Mutating a nanobody against the JetD C-terminal domain

The target was a Wadjet protein JetD C-terminal domain-containing protein from Actinomycetes. All structures and outcomes here came from computation, not from experiment.

Target sequence: MKWLAHKDLVYWGDIDTHGFAILNSVRRSFGGARSMLMDRATLLAHEEQWVGEPNPTNEHLEALLPDEASLYTDLVEGVLGSSVRLEQERISYAAVLDATRQCR

Starting nanobody: QVQLAETGGGLVQPGGARTLSCAASESVSSFLAIGWYRQAPGKPRELVAEIVLGGGTDYGDSLKGRFTISRDNAANTVNLQMNNLAPEDTALYYCNANRLVGGFLYIYWGQGTQVTVSS

Computed backbone of the complex, before any changes:
Amino acid sequence: MKWLAHKDLVYWGDIDTHGFAILNSVRRSFGGARSMLMDRATLLAHEEQWVGEPNPTNEHLEALLPDEASLYTDLVEGVLGSSVRLEQERISYAAVLDATRQCR
Amino acid sequence: QVQLAETGGGLVQPGGARTLSCAASESVSSFLAIGWYRQAPGKPRELVAEIVLGGGTDYGDSLKGRFTISRDNAANTVNLQMNNLAPEDTALYYCNANRLVGGFLYIYWGQGTQVTVSS
Repeated sequence: MKWLAHKDLVYWGDIDTHGFAILNSVRRSFGGARSMLMDRATLLAHEEQWVGEPNPTNEHLEALLPDEASLYTDLVEGVLGSSVRLEQERISYAAVLDATRQCR
Repeated sequence: QVQLAETGGGLVQPGGARTLSCAASESVSSFLAIGWYRQAPGKPRELVAEIVLGGGTDYGDSLKGRFTISRDNAANTVNLQMNNLAPEDTALYYCNANRLVGGFLYIYWGQGTQVTVSS
């Protein structure tokens, strides 16, 4: 993984319970790892694109930052609906470019 | 290991011009974005200019027109032409690139080259 040894790492996955589980695992391995486009605003802006997550998890995720953990908890508890999932591929290229600029 | 190497910094008089060059260890056309950021002492780092995959360019506020970014694929460099320089342009200029692979955004920074505009 010689690319991962260099500078900054930002994870971008699905907004669902397993996406946050992956983020948690990444941050345990790389304590400075950030996330992008996995926040509440992104989820709420794409409500028409929500689908069902087939097999959600309810694991304790200890390495999430406060805002990430708050959203994960809401997903687990069904606050926004049962098994809510926003797939990363639903997000436009323009939004991805904007997010990468904000990471710098 | 992606490496970015800046050249072209130095001392320049107000109203002067300077070209910065960023040489990359991998193809400059392969990054999601590659370009220039700057940081003056006591100020946050800010975008100067970048080229995105597909060729589009973007500039920091009020810099378009004075600053021009271009890509030289034969030399494998990304160049920043700076015109009509003023003391406010004094900063450490960094080459920056990023790549998105399998959900992971990798961000690479050069060590920076100093541009100092002084009378």

Residues are numbered sequentially along each chain, not by an antibody scheme. In the starting design, the first baseline, CDR3 ran alongside a target strand, with binder G103, L105 and I107 making backbone hydrogen bonds to target W12, V10 and D8. Binder L32 and V52 rested against target L97, while binder E50 formed salt bridges with target R101 and R104.

Round 1. The variant with D58->Y in CDR2 and G103->S in CDR3 was predicted to bind more readily than the baseline. Binder Y58 gave up aspartate's salt bridge to target R101 but still lay against it. Binder S103 kept the backbone bond to target W12, touched Y11, and added hydrogen bonds to Q88 and the W12 backbone. Either mutation could have been responsible, and both entered the baseline.

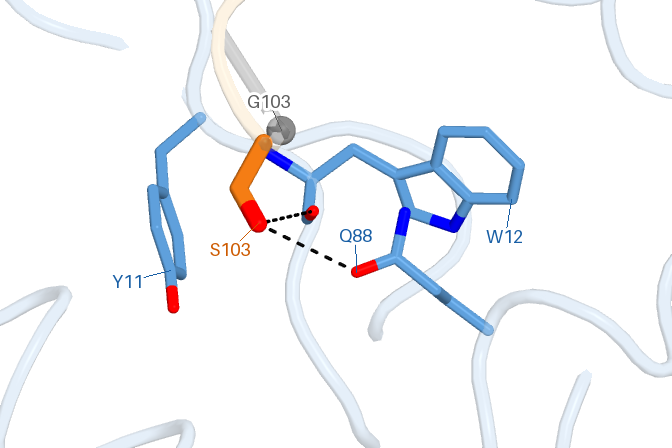
G103->S beside target Y11, W12 and Q88, with the old side chain gray, the new one orange and target residues blue. In every panel, a dashed line is a polar contact in that particular model; the text counts only contacts that most of the models share.

Round 2. With Y106->D and I107->A in CDR3, the binder was predicted to underperform the baseline by a wide margin. Binder position 106 lost target L9, and position 107 lost C103, R104 and its backbone bond to D8. Shrinking both side chains probably loosened the strand pairing.

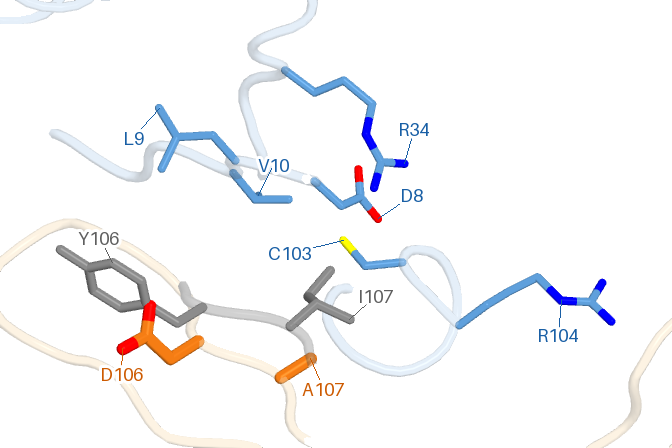
Y106->D and I107->A with target D8, L9, C103 and R104.

Round 3. Against the baseline, Y106->R alone lost on predicted binding. The arginine left target L9 and only grazed L4, while neighboring binder I107 lost its backbone bond to target D8. A flexible, charged chain seemed a poor substitute for a ring against leucine.

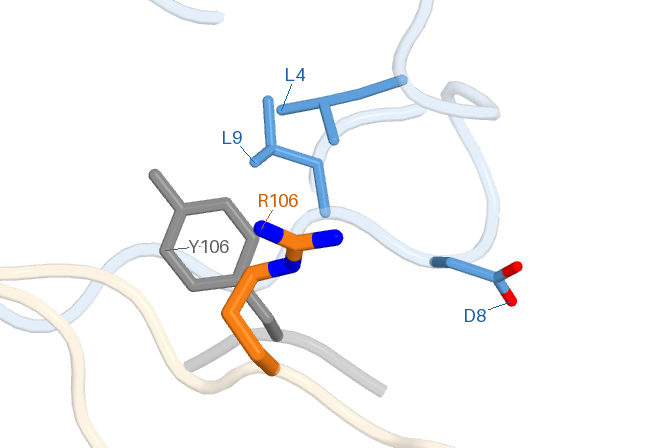
Y106->R with target L4, D8 and L9.

Round 4. After S103->W and F104->I in CDR3, modelled binding moved downward from the baseline. Binder W103 lacked serine's extra bond to the target W12 backbone, and binder I104 touched target L9 and Y11 but no longer reached V26. Either loss might have mattered.

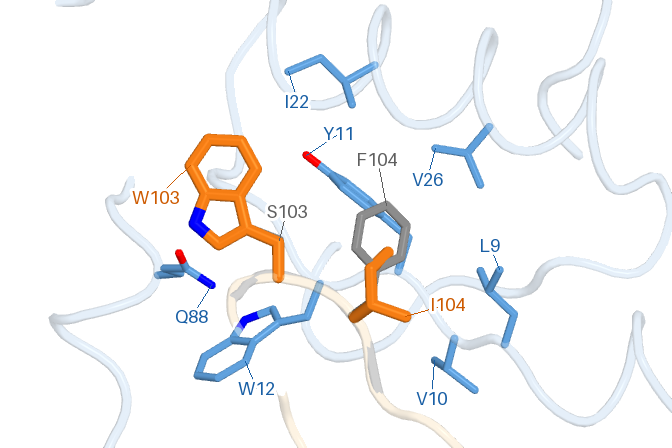
S103->W and F104->I with target L9, Y11, W12, V26 and Q88.

Round 5. The L53->W variant, altered in CDR2, was expected to bind about as readily as the baseline and was not kept. Both residues hydrogen-bonded to target Y93 through their backbone, and the larger side chain found no new partner.

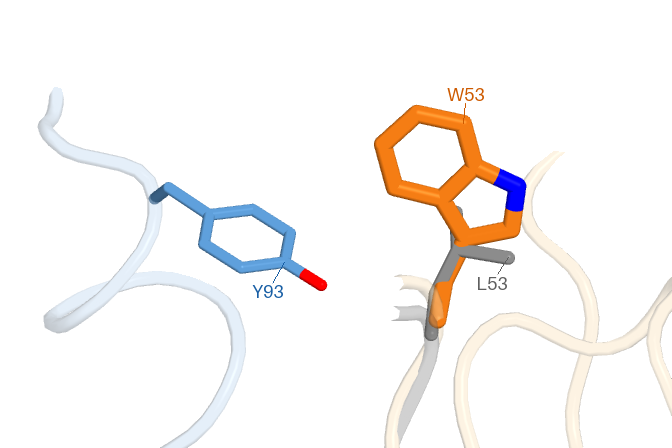
L53->W beside target Y93.

Round 6. The binder with I107->Y fell far short of the baseline in predicted binding. The tyrosine still touched target D8, C103 and R104 and gained a hydrogen bond to the T100 backbone, but the backbone bond to D8 disappeared. The bulky ring may have pried the strands apart.

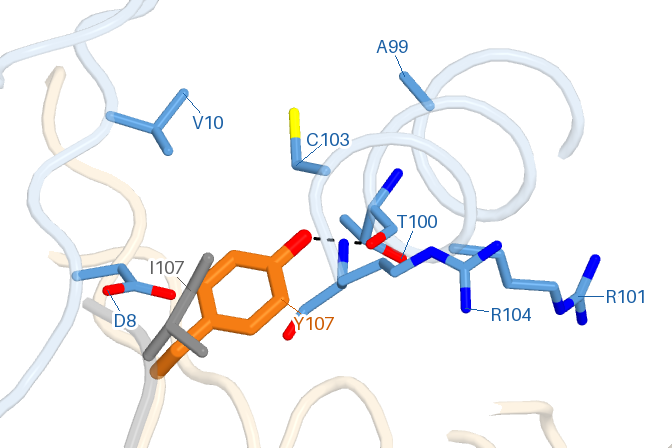
I107->Y with target D8, T100, C103 and R104.

Round 7. Y106->K lost to the baseline on computed binding. The lysine held no lasting contact with the target, and binder I107 again let go of target D8. As with arginine, giving up the contact with target L9 apparently unsettled the adjoining backbone.

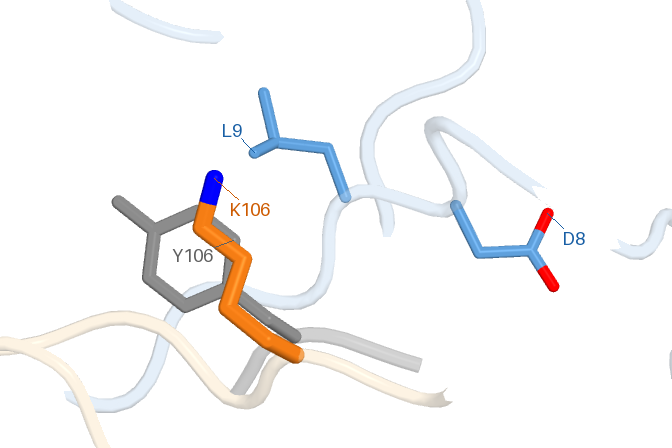
Y106->K with target D8 and L9.

Round 8. Following V52->F in CDR2 and F104->Y in CDR3, modelled binding dropped far below the baseline. Both residues kept their target partners, but binder L53 lost its bond to target Y93. Crowding at target L97, or a hydroxyl near nonpolar L9 and V26, could have contributed, though the contacts did not settle it.

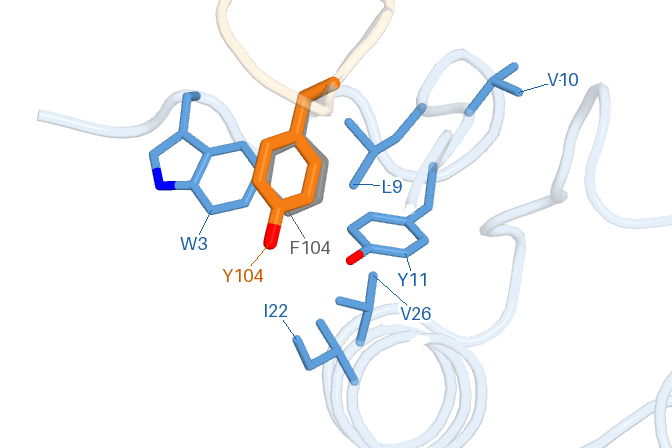
F104->Y with target L9, Y11 and V26.

Round 9. The variant with L100->I and L105->M in CDR3 was predicted to bind about as well as the baseline, which stayed unchanged. Binder I100 still met target W12. Binder M105 retained target V10, M36 and T100 and reached C103, which binder I107 released. These hydrophobic swaps seemed to preserve the fit.

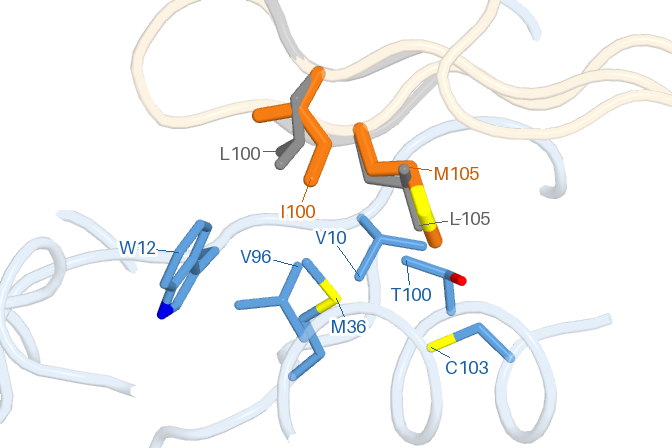
L100->I and L105->M with target V10, W12, M36, T100 and C103.

Round 10. With Y58->N and Y106->H, the binder was expected to underperform the baseline. The short asparagine hardly reached target R101, and binder S103 lost its extra bond to target W12. The histidine remained against target L9, so the two mutations' shares were unclear.

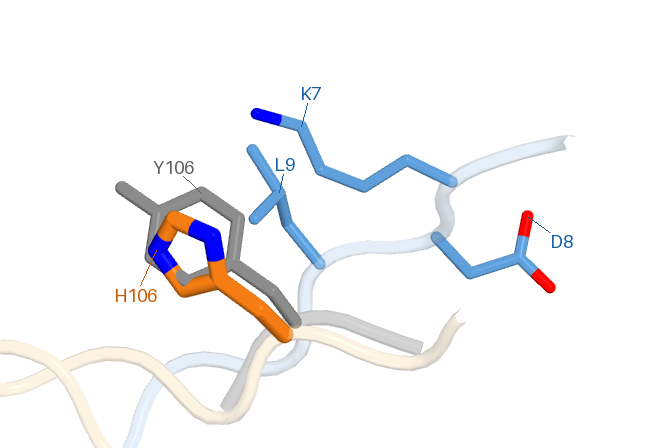
Y106->H with target K7, D8 and L9.

Round 11. Against the baseline, Y58->L with L100->H lost heavily on predicted binding. The new residues still touched target R101 and W12, respectively, although binder S103 lost its extra bond to W12. Removing a ring beside arginine or adding polarity beside tryptophan may have been costly, but the contacts explained little.

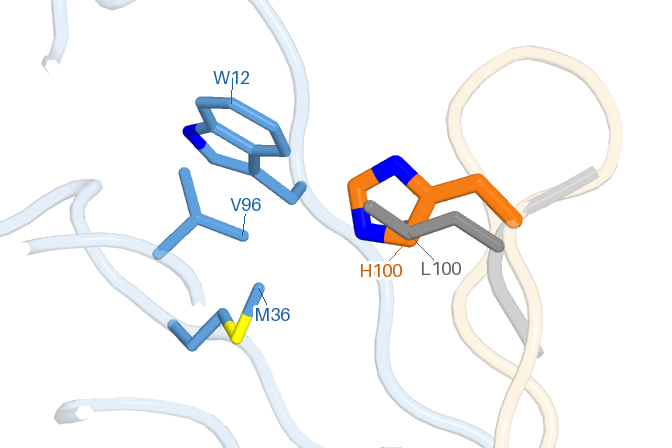
L100->H with target W12, M36 and V96.

Round 12. After F31->L in CDR1 and L53->N in CDR2, modelled binding moved above the baseline, and both mutations were carried forward. Binder position 31 had no stable target contact before or after, and binder N53 merely brushed target Y93, without the earlier backbone bond. The contacts did not account for the gain.

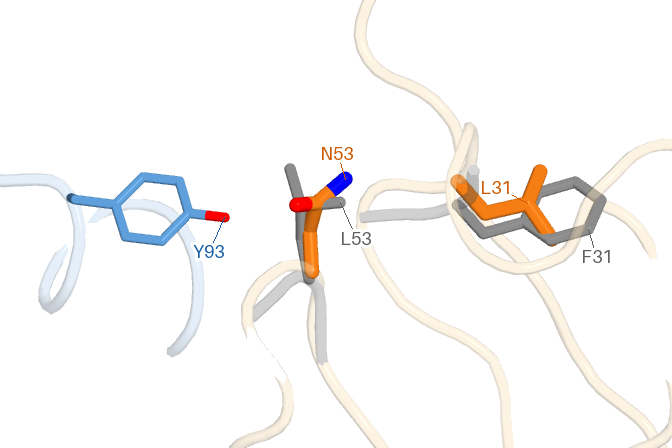
F31->L and L53->N with target Y93.

Round 13. The variant with Y58->R and Y106->H was predicted to bind far less readily than the new baseline. Binder R58 brought a positive charge close to target R101, probably causing repulsion, while binder H106 scarcely met target L9.

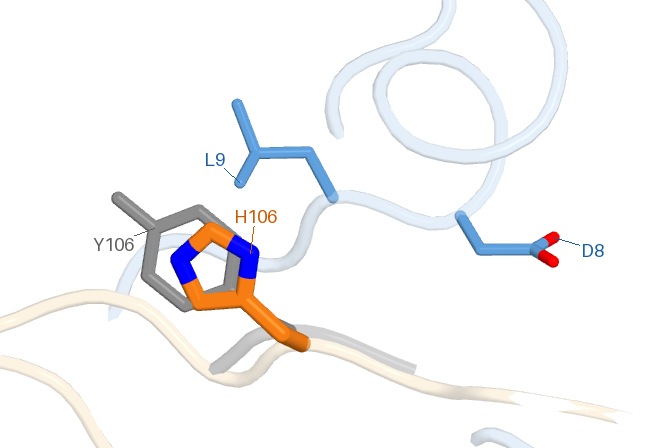
Y106->H with target D8 and L9.

Round 14. The binder with Y58->N and L105->I trailed the baseline badly in computed binding. Asparagine again barely reached target R101. Binder I105 kept its backbone bond, but its side chain touched target M36 instead of V10 and T100, and binder L100 lost target W12. Branching near the backbone may have shifted the loop.

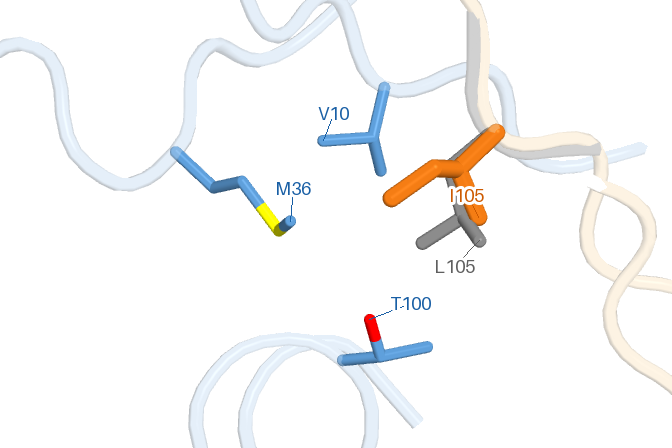
L105->I with target V10, M36 and T100.

Round 15. Y108->T in CDR3 lost to the baseline on predicted binding. Neither residue touched the target consistently, though elsewhere binder E50 ceased to lie against target R101. The effect was perhaps indirect, through the loop's shape.

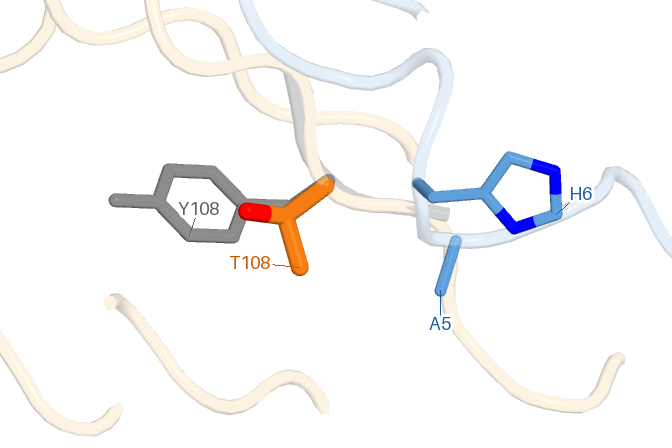
Y108->T with target A5 and H6.

Round 16. With N98->I in CDR3, modelled binding rose above the baseline, and the mutation was kept. Asparagine had only skimmed target T100, whereas isoleucine settled against both T100 and R104. Its nonpolar side chain likely covered the threonine methyl and the arginine's hydrocarbon stem better.

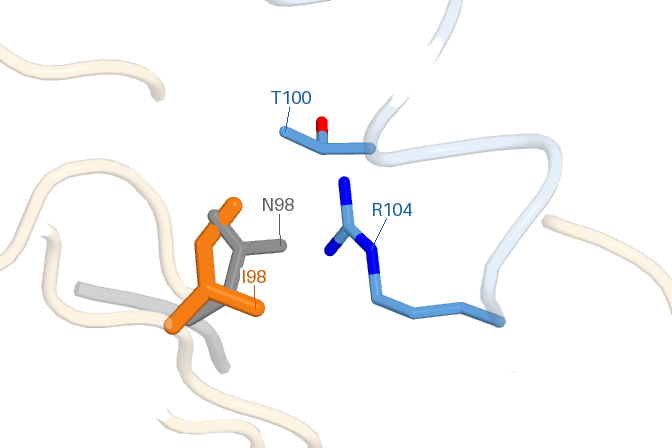
N98->I with target T100 and R104.

Round 17. The variant with Y58->H and S103->G was expected to bind about as readily as the updated baseline and was not adopted. Histidine kept a ring against target R101. Glycine gave up target Y11 and Q88 but preserved the backbone pairing with W12, suggesting that serine's extra contacts were dispensable in this combination.

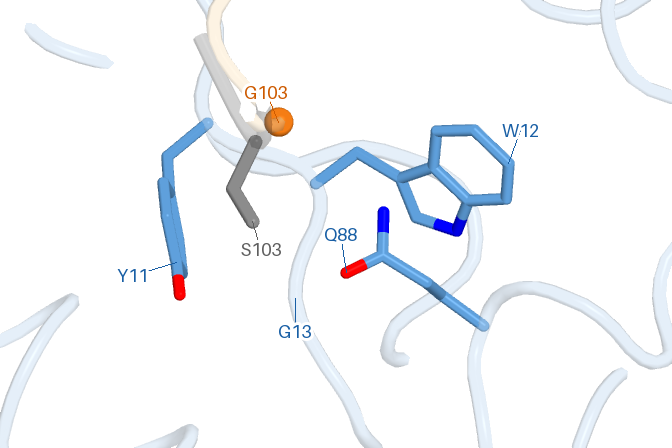
S103->G with target Y11, W12 and Q88.

Round 18. The binder with S103->R roughly matched the baseline in predicted binding and did not replace it. Arginine kept the backbone pairing with target W12 and traded serine's additional hydrogen bonds for a salt bridge to target D14, apparently an even exchange.

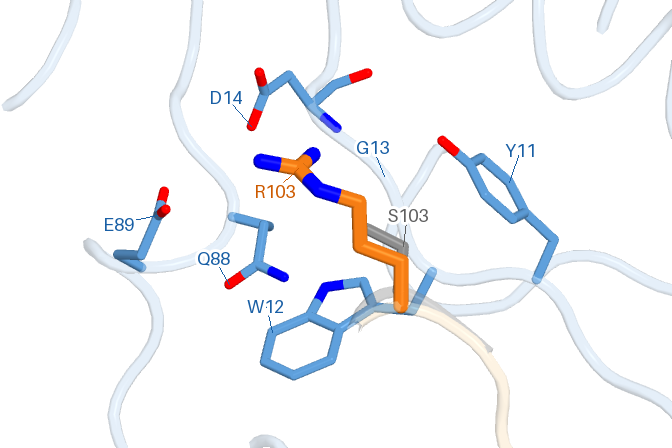
S103->R with target Y11, W12, D14 and Q88.

The best design came from round 16 and carried F31->L, L53->N, D58->Y, N98->I and G103->S. It had a confidently modelled interface and was predicted to bind far better than the start.

Final nanobody: QVQLAETGGGLVQPGGARTLSCAASESVSSLLAIGWYRQAPGKPRELVAEIVNGGGTYYGDSLKGRFTISRDNAANTVNLQMNNLAPEDTALYYCNAIRLVGSFLYIYWGQGTQVTVSS

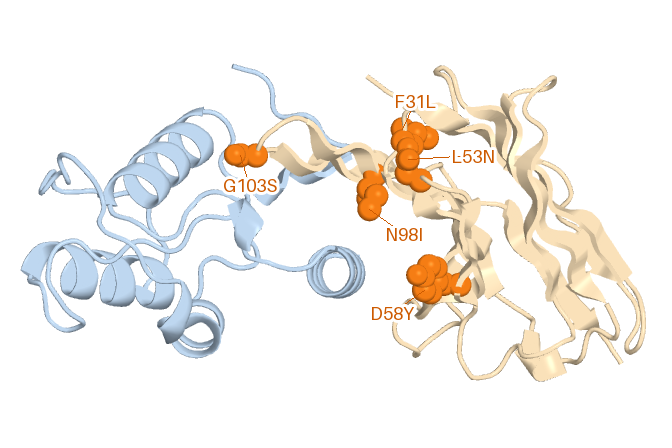
The final complex, with the target pale blue, the binder pale orange and side chains that differ from the start as orange spheres.

For this target, the predictions favored a CDR3 paired through binder positions 103, 105 and 107 with the backbone of target W12, V10 and D8. Around that pairing, they favored hydrophobic binder side chains: isoleucine at 98 against target T100 and R104, leucine or isoleucine at 100 against W12, phenylalanine at 104 against L9, Y11 and V26, leucine or methionine at 105 against V10, and isoleucine at 107 against D8 and R104. Binder tyrosines were preferred at 106, against target L9, and at 108, despite no direct contact there. Beside target R101, a ring at binder position 58 fared best, while the E50 salt bridges were retained but never tested. Binder positions 53 and 103 allowed more variety.

The predictions argued against charge at binder position 106, a bulky ring at 107 and threonine at 108. Less certainly, because these came in paired mutations, they disfavored a positive charge facing target R101, histidine at binder position 100, isoleucine at 105 and extra bulk at 52.